Variants of a nanobody against a Kocuria acetyltransferase

The starting design was a nanobody that lay with its CDR2 and the adjoining framework along a strand of its target, a GNAT family acetyltransferase from Kocuria. All structures and outcomes here were computed, and none was tested at the bench.

Target sequence: MADIAAEDREFLSDPAGRVVLGLDGTGEPAGFATVCDGPQRWELQFEPGLQPERELVKLYVLERLHGSGLGRQLLDEAVEGHDPVYLWIMAGNARAEAFYAKNGFERIGPAYQADGPWSGQETFRMRRS

Starting nanobody: DVQLVESGGGLVQPGGSLRLSCAASGFTINSYNMGWFRQAPGKEREFIGAINANRNIEHYAVSEKGRFTISRDNSKNTLYLQMNSLRPEDTAVYYCAAGRNSSLSVLDANNYDYWGQGTLVTVSS

The predicted pose of the binder on its target:
Amino acid sequence: MADIAAEDREFLSDPAGRVVLGLDGTGEPAGFATVCDGPQRWELQFEPGLQPERELVKLYVLERLHGSGLGRQLLDEAVEGHDPVYLWIMAGNARAEAFYAKNGFERIGPAYQADGPWSGQETFRMRRS
Amino acid sequence: DVQLVESGGGLVQPGGSLRLSCAASGFTINSYNMGWFRQAPGKEREFIGAINANRNIEHYAVSEKGRFTISRDNSKNTLYLQMNSLRPEDTAVYYCAAGRNSSLSVLDANNYDYWGQGTLVTVSS
């Protein structure tokens, strides 16, 4: 569990980046969120005109804690005081899209064709003002 | 009447470990945002990590790359910072801080009302 937080920290090279770790009742890591000052380099390949803005990079909660409120808690702590904030989502991920919509995010901009293992799927941004 | 006292600093070789302690008096640490910061010579004060008041949420700066772990012992009213795989660039004065307003961001040093005097960590080059 500590390895998850360490790996995320290695993937974020932005000095303004942050990892927020949620623990369960026994003190074990149960979910995390990562944020940075976006855009990341790969995003500019889809949308070269993206302006600097706070980005929610990841939000993960262990399956046994889905529906517990930990996801919303992690989201709130990760983006606290940093609205507006945006994220990228895959079009087929209805559960995640519903979660973010419930938390004030709206789809913005066009959809783009995903590359690599996600070929044939679209990705798009959601943003909360 | 509120005090934070850091201890556990010292000289350590690269690759070594240290555990810093921050003993709090005059308040219950579980009721405050508790954070660790450091300041190296000639540098601005740097956020390391924090624990939100009354929550199971920990915050860490990405620059730490998983080497540091924050914990607390409510029975001893003490905050800890476990530092592993220390490097010469970790040389700094380390500060413990407490913020009364749990609604404010833990990242901003200005949101902390009480600070310890600091403990020096020197990692030999």

Numbering runs sequentially along each chain and follows no antibody scheme. The nanobody's Asn56, Glu58, Tyr60 and Val62 made backbone hydrogen bonds to the target's Leu23, Leu21, Val19 and Gly17, respectively. Beside this strand pairing, Asn52, Arg55, Ile57 and His59 gathered around Glu77 on a target helix, while Leu107 of CDR3 rested on target Arg18. Each trial was compared with the running best, initially this design.

Trial 1 changed asparagine 52 to arginine in CDR2, where the asparagine had hydrogen-bonded to target Glu77. The replacement was predicted to diminish binding. The variant could not be placed reliably on the target, leaving no contacts to explain why.

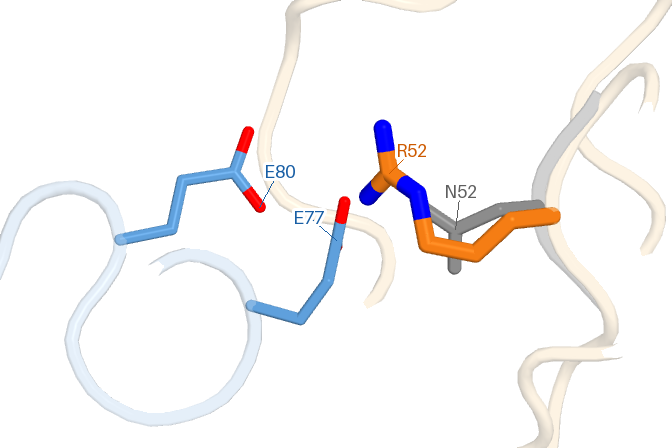
Asparagine 52 to arginine, overlaid on the earlier pose near target Glu77 and Glu80, with the old side chain gray, the new one orange and target residues blue. Dashes in these pictures mark polar contacts in a single prediction; the text goes by what most predictions agree on, which may be fewer bonds.

Trial 2 changed leucine 107 to glutamate, at the CDR3 contact with target Arg18. This was expected to hurt. Although glutamate could in principle pair with arginine, no dependable binding geometry emerged.

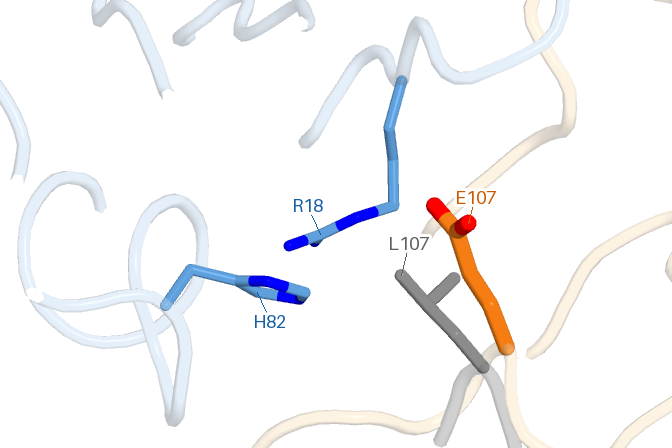
Leucine 107 to glutamate, overlaid on the earlier pose near target Arg18 and His82.

Trial 3 combined arginine 55 to glutamate in CDR2 with serine 103 to glycine in CDR3. Arg55 had formed a salt bridge with target Glu77, while Ser103 had no consistent partner. The pair was inferior by the score, and its placement was uncertain. Repulsion between the glutamates may have contributed, but the two replacements could not be separated.

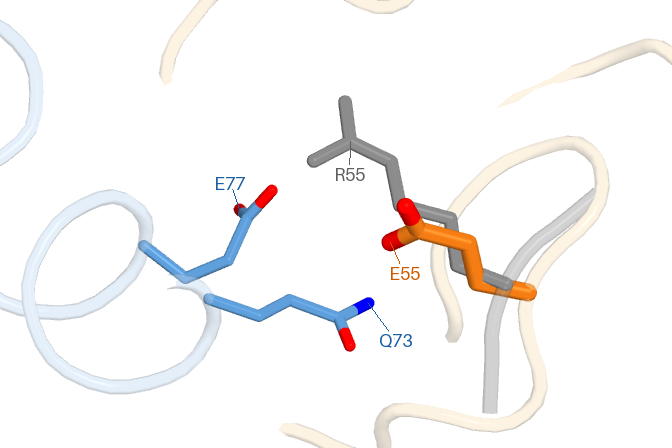
Arginine 55 to glutamate, overlaid on the earlier pose near target Gln73 and Glu77.

Trial 4 changed glutamate 58 to tyrosine in CDR2. The glutamate had bonded through its backbone to target Leu21 and leaned on Leu23. The modelled interface improved greatly, and this became the running best. Tyr58 kept both contacts, while Asn52 settled against target Glu77 and Ile57 lost touch with target Gln73. Those shifts hardly explain so large a gain, but an aromatic ring plausibly suited the nonpolar Leu23 better than a carboxylate did.

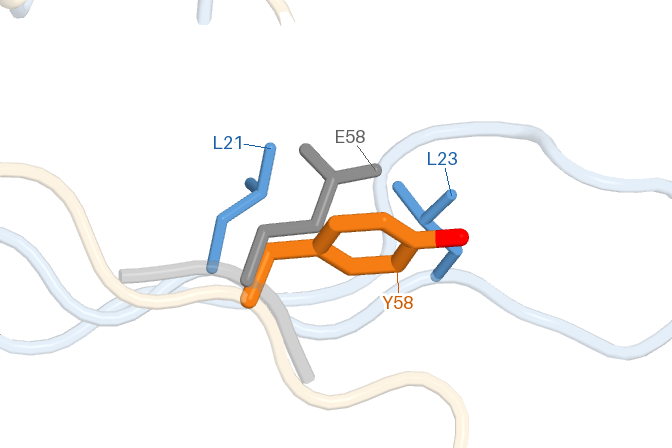
Glutamate 58 to tyrosine beside target Leu21 and Leu23.

Trial 5 changed asparagine 52 to arginine with Tyr58 present. Asn52 had been both resting on target Glu77 and hydrogen-bonding to it. The replacement was predicted to stabilize the complex and was carried forward. Arg52 formed salt bridges with target Glu77 and Glu80, Ile57 regained target Gln73, and Arg55 lost its bridge to Glu77. Given trial 1, the long, positive side chain may have been useful only once Tyr58 had steadied the strand pairing.

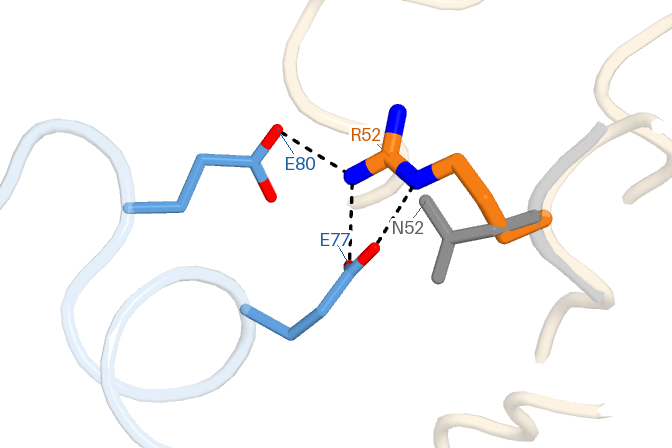
Asparagine 52 to arginine beside target Glu77 and Glu80.

Trial 6 paired arginine 55 to glutamine with tyrosine 58 to tryptophan. Arg55 by then only grazed target Gln73, and Tyr58 contacted target Leu21 and Leu23. The modelled interface deteriorated. Yet Trp58 kept those contacts, Gln55 hydrogen-bonded to target Glu77, and the nanobody's His59 and Val106 reached target Glu80. The contacts did not account for the decline, and neither replacement could be blamed alone.

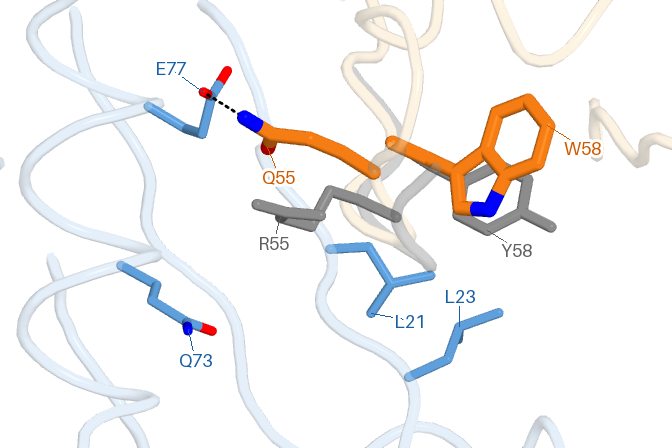
Tyrosine 58 to tryptophan and arginine 55 to glutamine, with target Leu21, Leu23, Gln73 and Glu77.

Trial 7 changed tyrosine 58 to phenylalanine, removing the hydroxyl from the ring that lay on target Leu23. Predicted binding was essentially unchanged, and Tyr58 stayed. Phenylalanine preserved that packing and the backbone bond to target Leu21, suggesting that the hydroxyl mattered little.

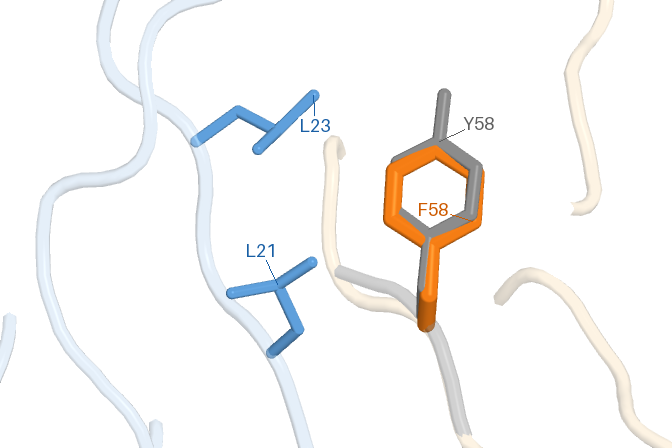
Tyrosine 58 to phenylalanine beside target Leu21 and Leu23.

Trial 8 changed tyrosine 58 to asparagine at the same contact with target Leu23. This was predicted to diminish binding sharply. The backbone bond to target Leu21 survived, but the packing was gone, probably because the short, polar amide could not cover the leucine as a ring did.

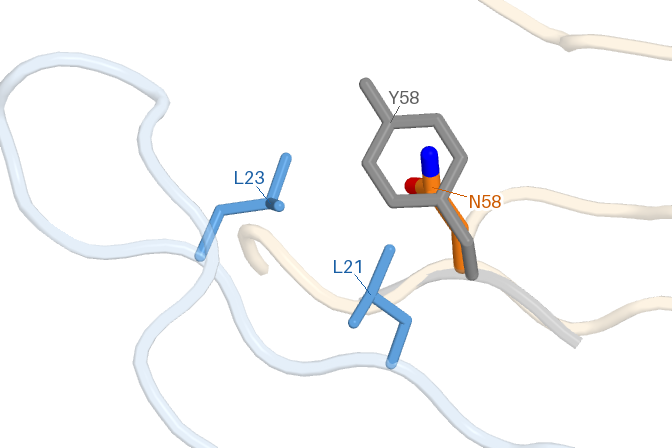
Tyrosine 58 to asparagine beside target Leu21 and Leu23.

Trial 9 changed histidine 59 to tryptophan in CDR2. The histidine had sat against target Val20 and Glu77, hydrogen-bonding to the latter. The variant was far inferior by the score and had no reliable placement. The larger ring may not have fitted between the target's strand and helix.

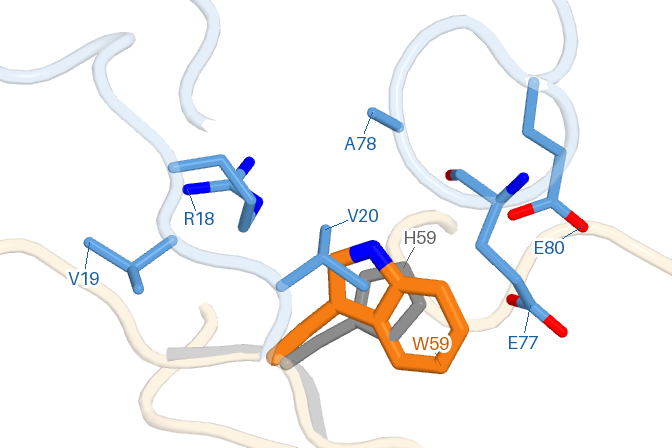
Histidine 59 to tryptophan, overlaid on the earlier pose near target Arg18, Val20, Glu77 and Glu80.

Trial 10 combined isoleucine 57 to asparagine in CDR2 with leucine 104 to histidine in CDR3. Ile57 had pressed against target Gln73 and Glu77, whereas Leu104 had no lasting contact. The pair was expected to hurt badly, and the complex could not be modelled with confidence. Lost nonpolar packing at position 57 was a plausible cause, though it was not isolated.

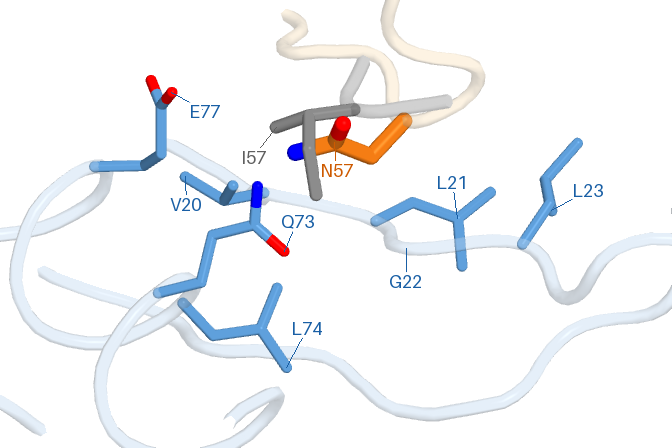
Isoleucine 57 to asparagine, overlaid on the earlier pose near target Val20, Gln73, Leu74 and Glu77.

Trial 11 changed leucine 104 to asparagine, replacing a side chain with no regular partner on the target. The variant was about level by the score and was not kept. Asparagine found no partner either, which probably explained the indifference.

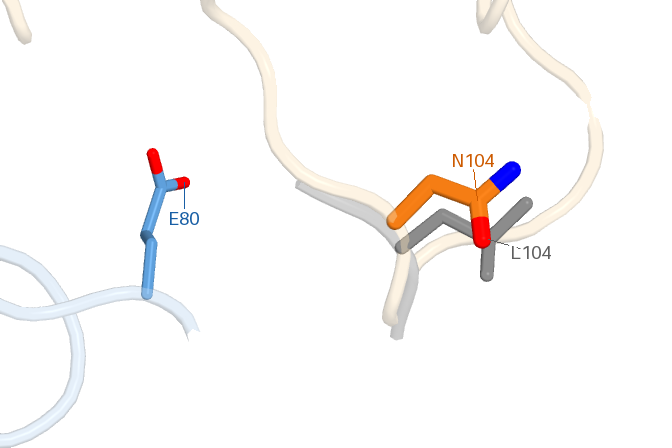
Leucine 104 to asparagine, with target Glu80.

Trial 12 joined arginine 55 to serine with leucine 107 to glutamate. Arg55 had brushed target Gln73, and Leu107 had lain against target Arg18. The pair was predicted to boost binding, and both replacements entered the running best. Ser55 made no persistent contact, while Glu107 kept the packing on Arg18 and added a salt bridge to it. That charge pairing was an attractive explanation, but removing Arg55 may also have counted. Glu107 alone had been unfavorable in trial 2, so any benefit apparently depended on the other replacements.

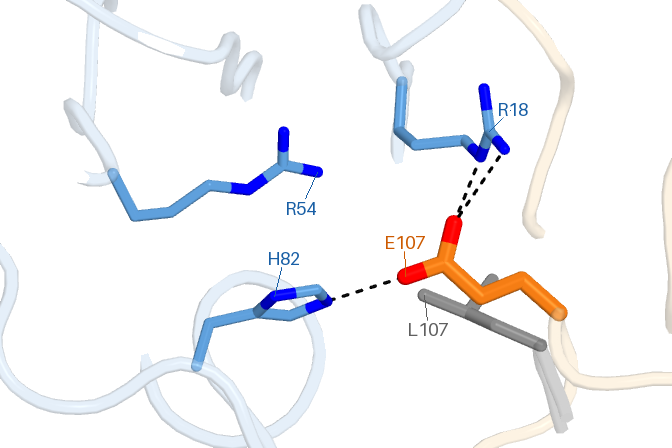
Leucine 107 to glutamate, with target Arg18, Arg54 and His82.

Trial 13 changed serine 103 to histidine, where CDR3 just skimmed target Glu80. The modelled interface was no better or worse, and Ser103 remained. Histidine made the same marginal contact, as might be expected at the rim of the site.

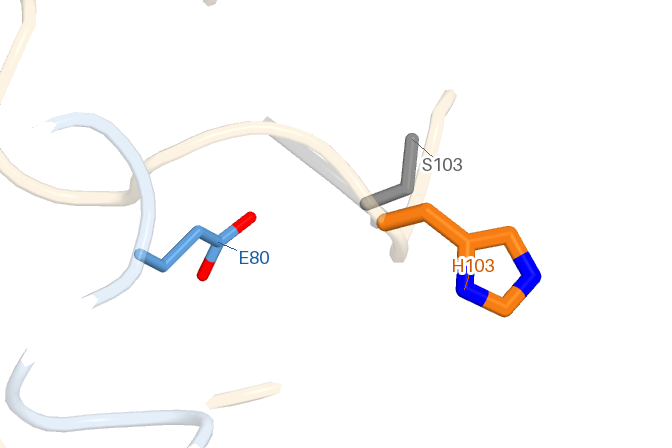
Serine 103 to histidine, with target Glu80.

Trial 14 combined isoleucine 57 to glycine with serine 103 to aspartate. Ile57 had rested on target Gln73 and Glu77, and Ser103 had lightly touched target Glu80. The pair was predicted to destabilize the complex severely, and no trustworthy arrangement was found. Glycine may have left a gap against the helix, aspartate may have repelled Glu80, or both.

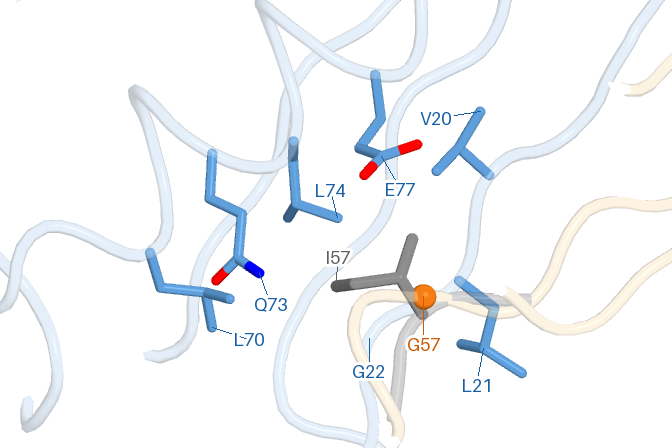
Isoleucine 57 to glycine, overlaid on the earlier pose near target Val20, Leu70, Gln73, Leu74 and Glu77.

Trial 15 made two CDR2 replacements, asparagine 56 to threonine and histidine 59 to asparagine. Asn56 had packed against target Leu23 and bonded to its backbone, while His59 had contacted target Val20 and Glu77. The modelled interface deteriorated greatly. Both positions kept their hydrogen bonds but lost their packing, the nanobody shifted, and Arg52 lost its salt bridge to target Glu80. Hydrogen bonds alone seemed insufficient to hold the original seating, though each replacement's share was unknown.

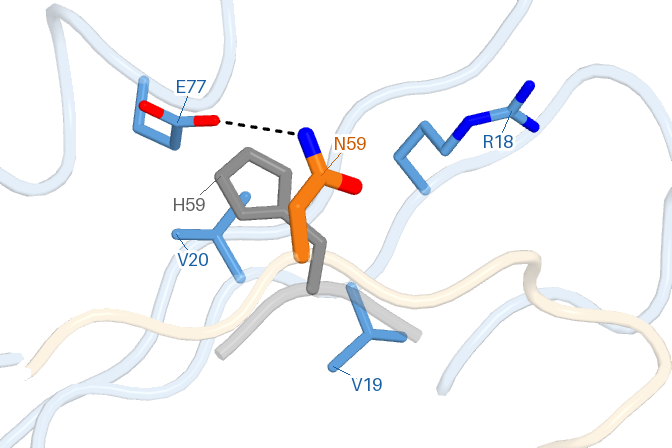
Histidine 59 to asparagine, with target Arg18, Val19, Val20 and Glu77.

Trial 16 changed isoleucine 57 to leucine, at the contact with target Gln73 and Glu77. The replacement was expected to hurt. Leucine retained Glu77 but lost Gln73. Since the two side chains match in size, the position of the branch probably mattered for the fit against the helix.

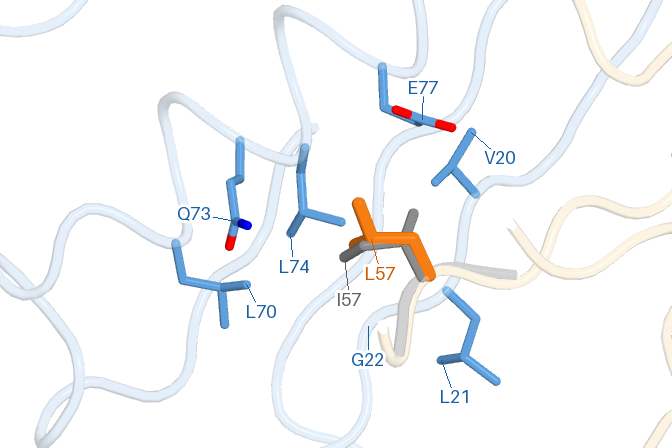
Isoleucine 57 to leucine, with target Val20, Leu70, Gln73, Leu74 and Glu77.

Trial 17 changed leucine 104 to asparagine in the newer running best, where Leu104 made glancing contact with target Glu80. Predicted binding hardly moved, and leucine stayed. Asparagine touched Glu80 just as faintly, consistent with a peripheral position.

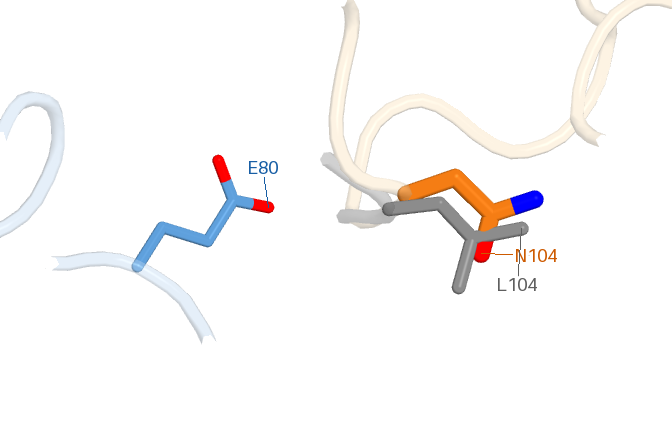
Leucine 104 to asparagine beside target Glu80.

The best design overall came from trial 12. It was far superior to the start by the score and had a confidently modelled interface. It carried asparagine 52 to arginine, arginine 55 to serine, glutamate 58 to tyrosine and leucine 107 to glutamate.

Final nanobody: DVQLVESGGGLVQPGGSLRLSCAASGFTINSYNMGWFRQAPGKEREFIGAIRANSNIYHYAVSEKGRFTISRDNSKNTLYLQMNSLRPEDTAVYYCAAGRNSSLSVEDANNYDYWGQGTLVTVSS

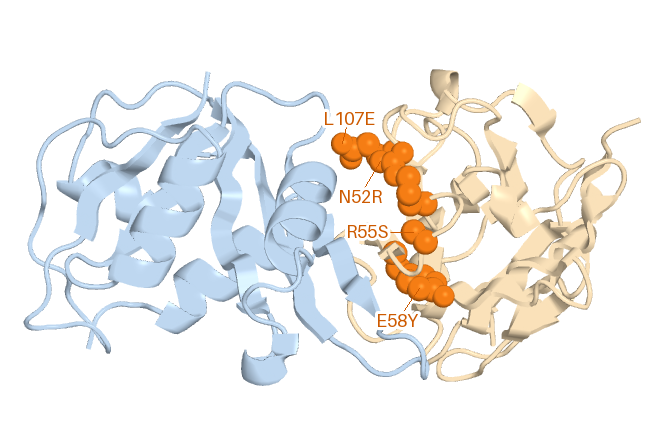
The whole final complex, with the target pale blue, the nanobody pale orange and the side chains that differ from the start as orange spheres.

Against this target, the predictions favored a binder that paired its backbone at positions 56, 58, 60 and 62 with the target's Gly17 to Leu23 stretch and backed that pairing with close packing. That meant tyrosine or phenylalanine at 58 over target Leu23, isoleucine at 57 against the helix, and histidine at 59 between target Val20 and Glu77. The framework's Phe47 on target Arg18 and Val62 on target Phe11 and Leu12 added contacts, but were never varied. With that core in place, the predictions favored arginine at 52 facing target Glu77 and Glu80, and glutamate at 107 facing target Arg18, the latter together with serine at 55. Single replacements at 103 and 104 made little difference. The choices to avoid were glutamate or asparagine at 58, tryptophan at 59, and changes that gave up packing at 56, 57 or 59, even one as conservative as isoleucine 57 to leucine.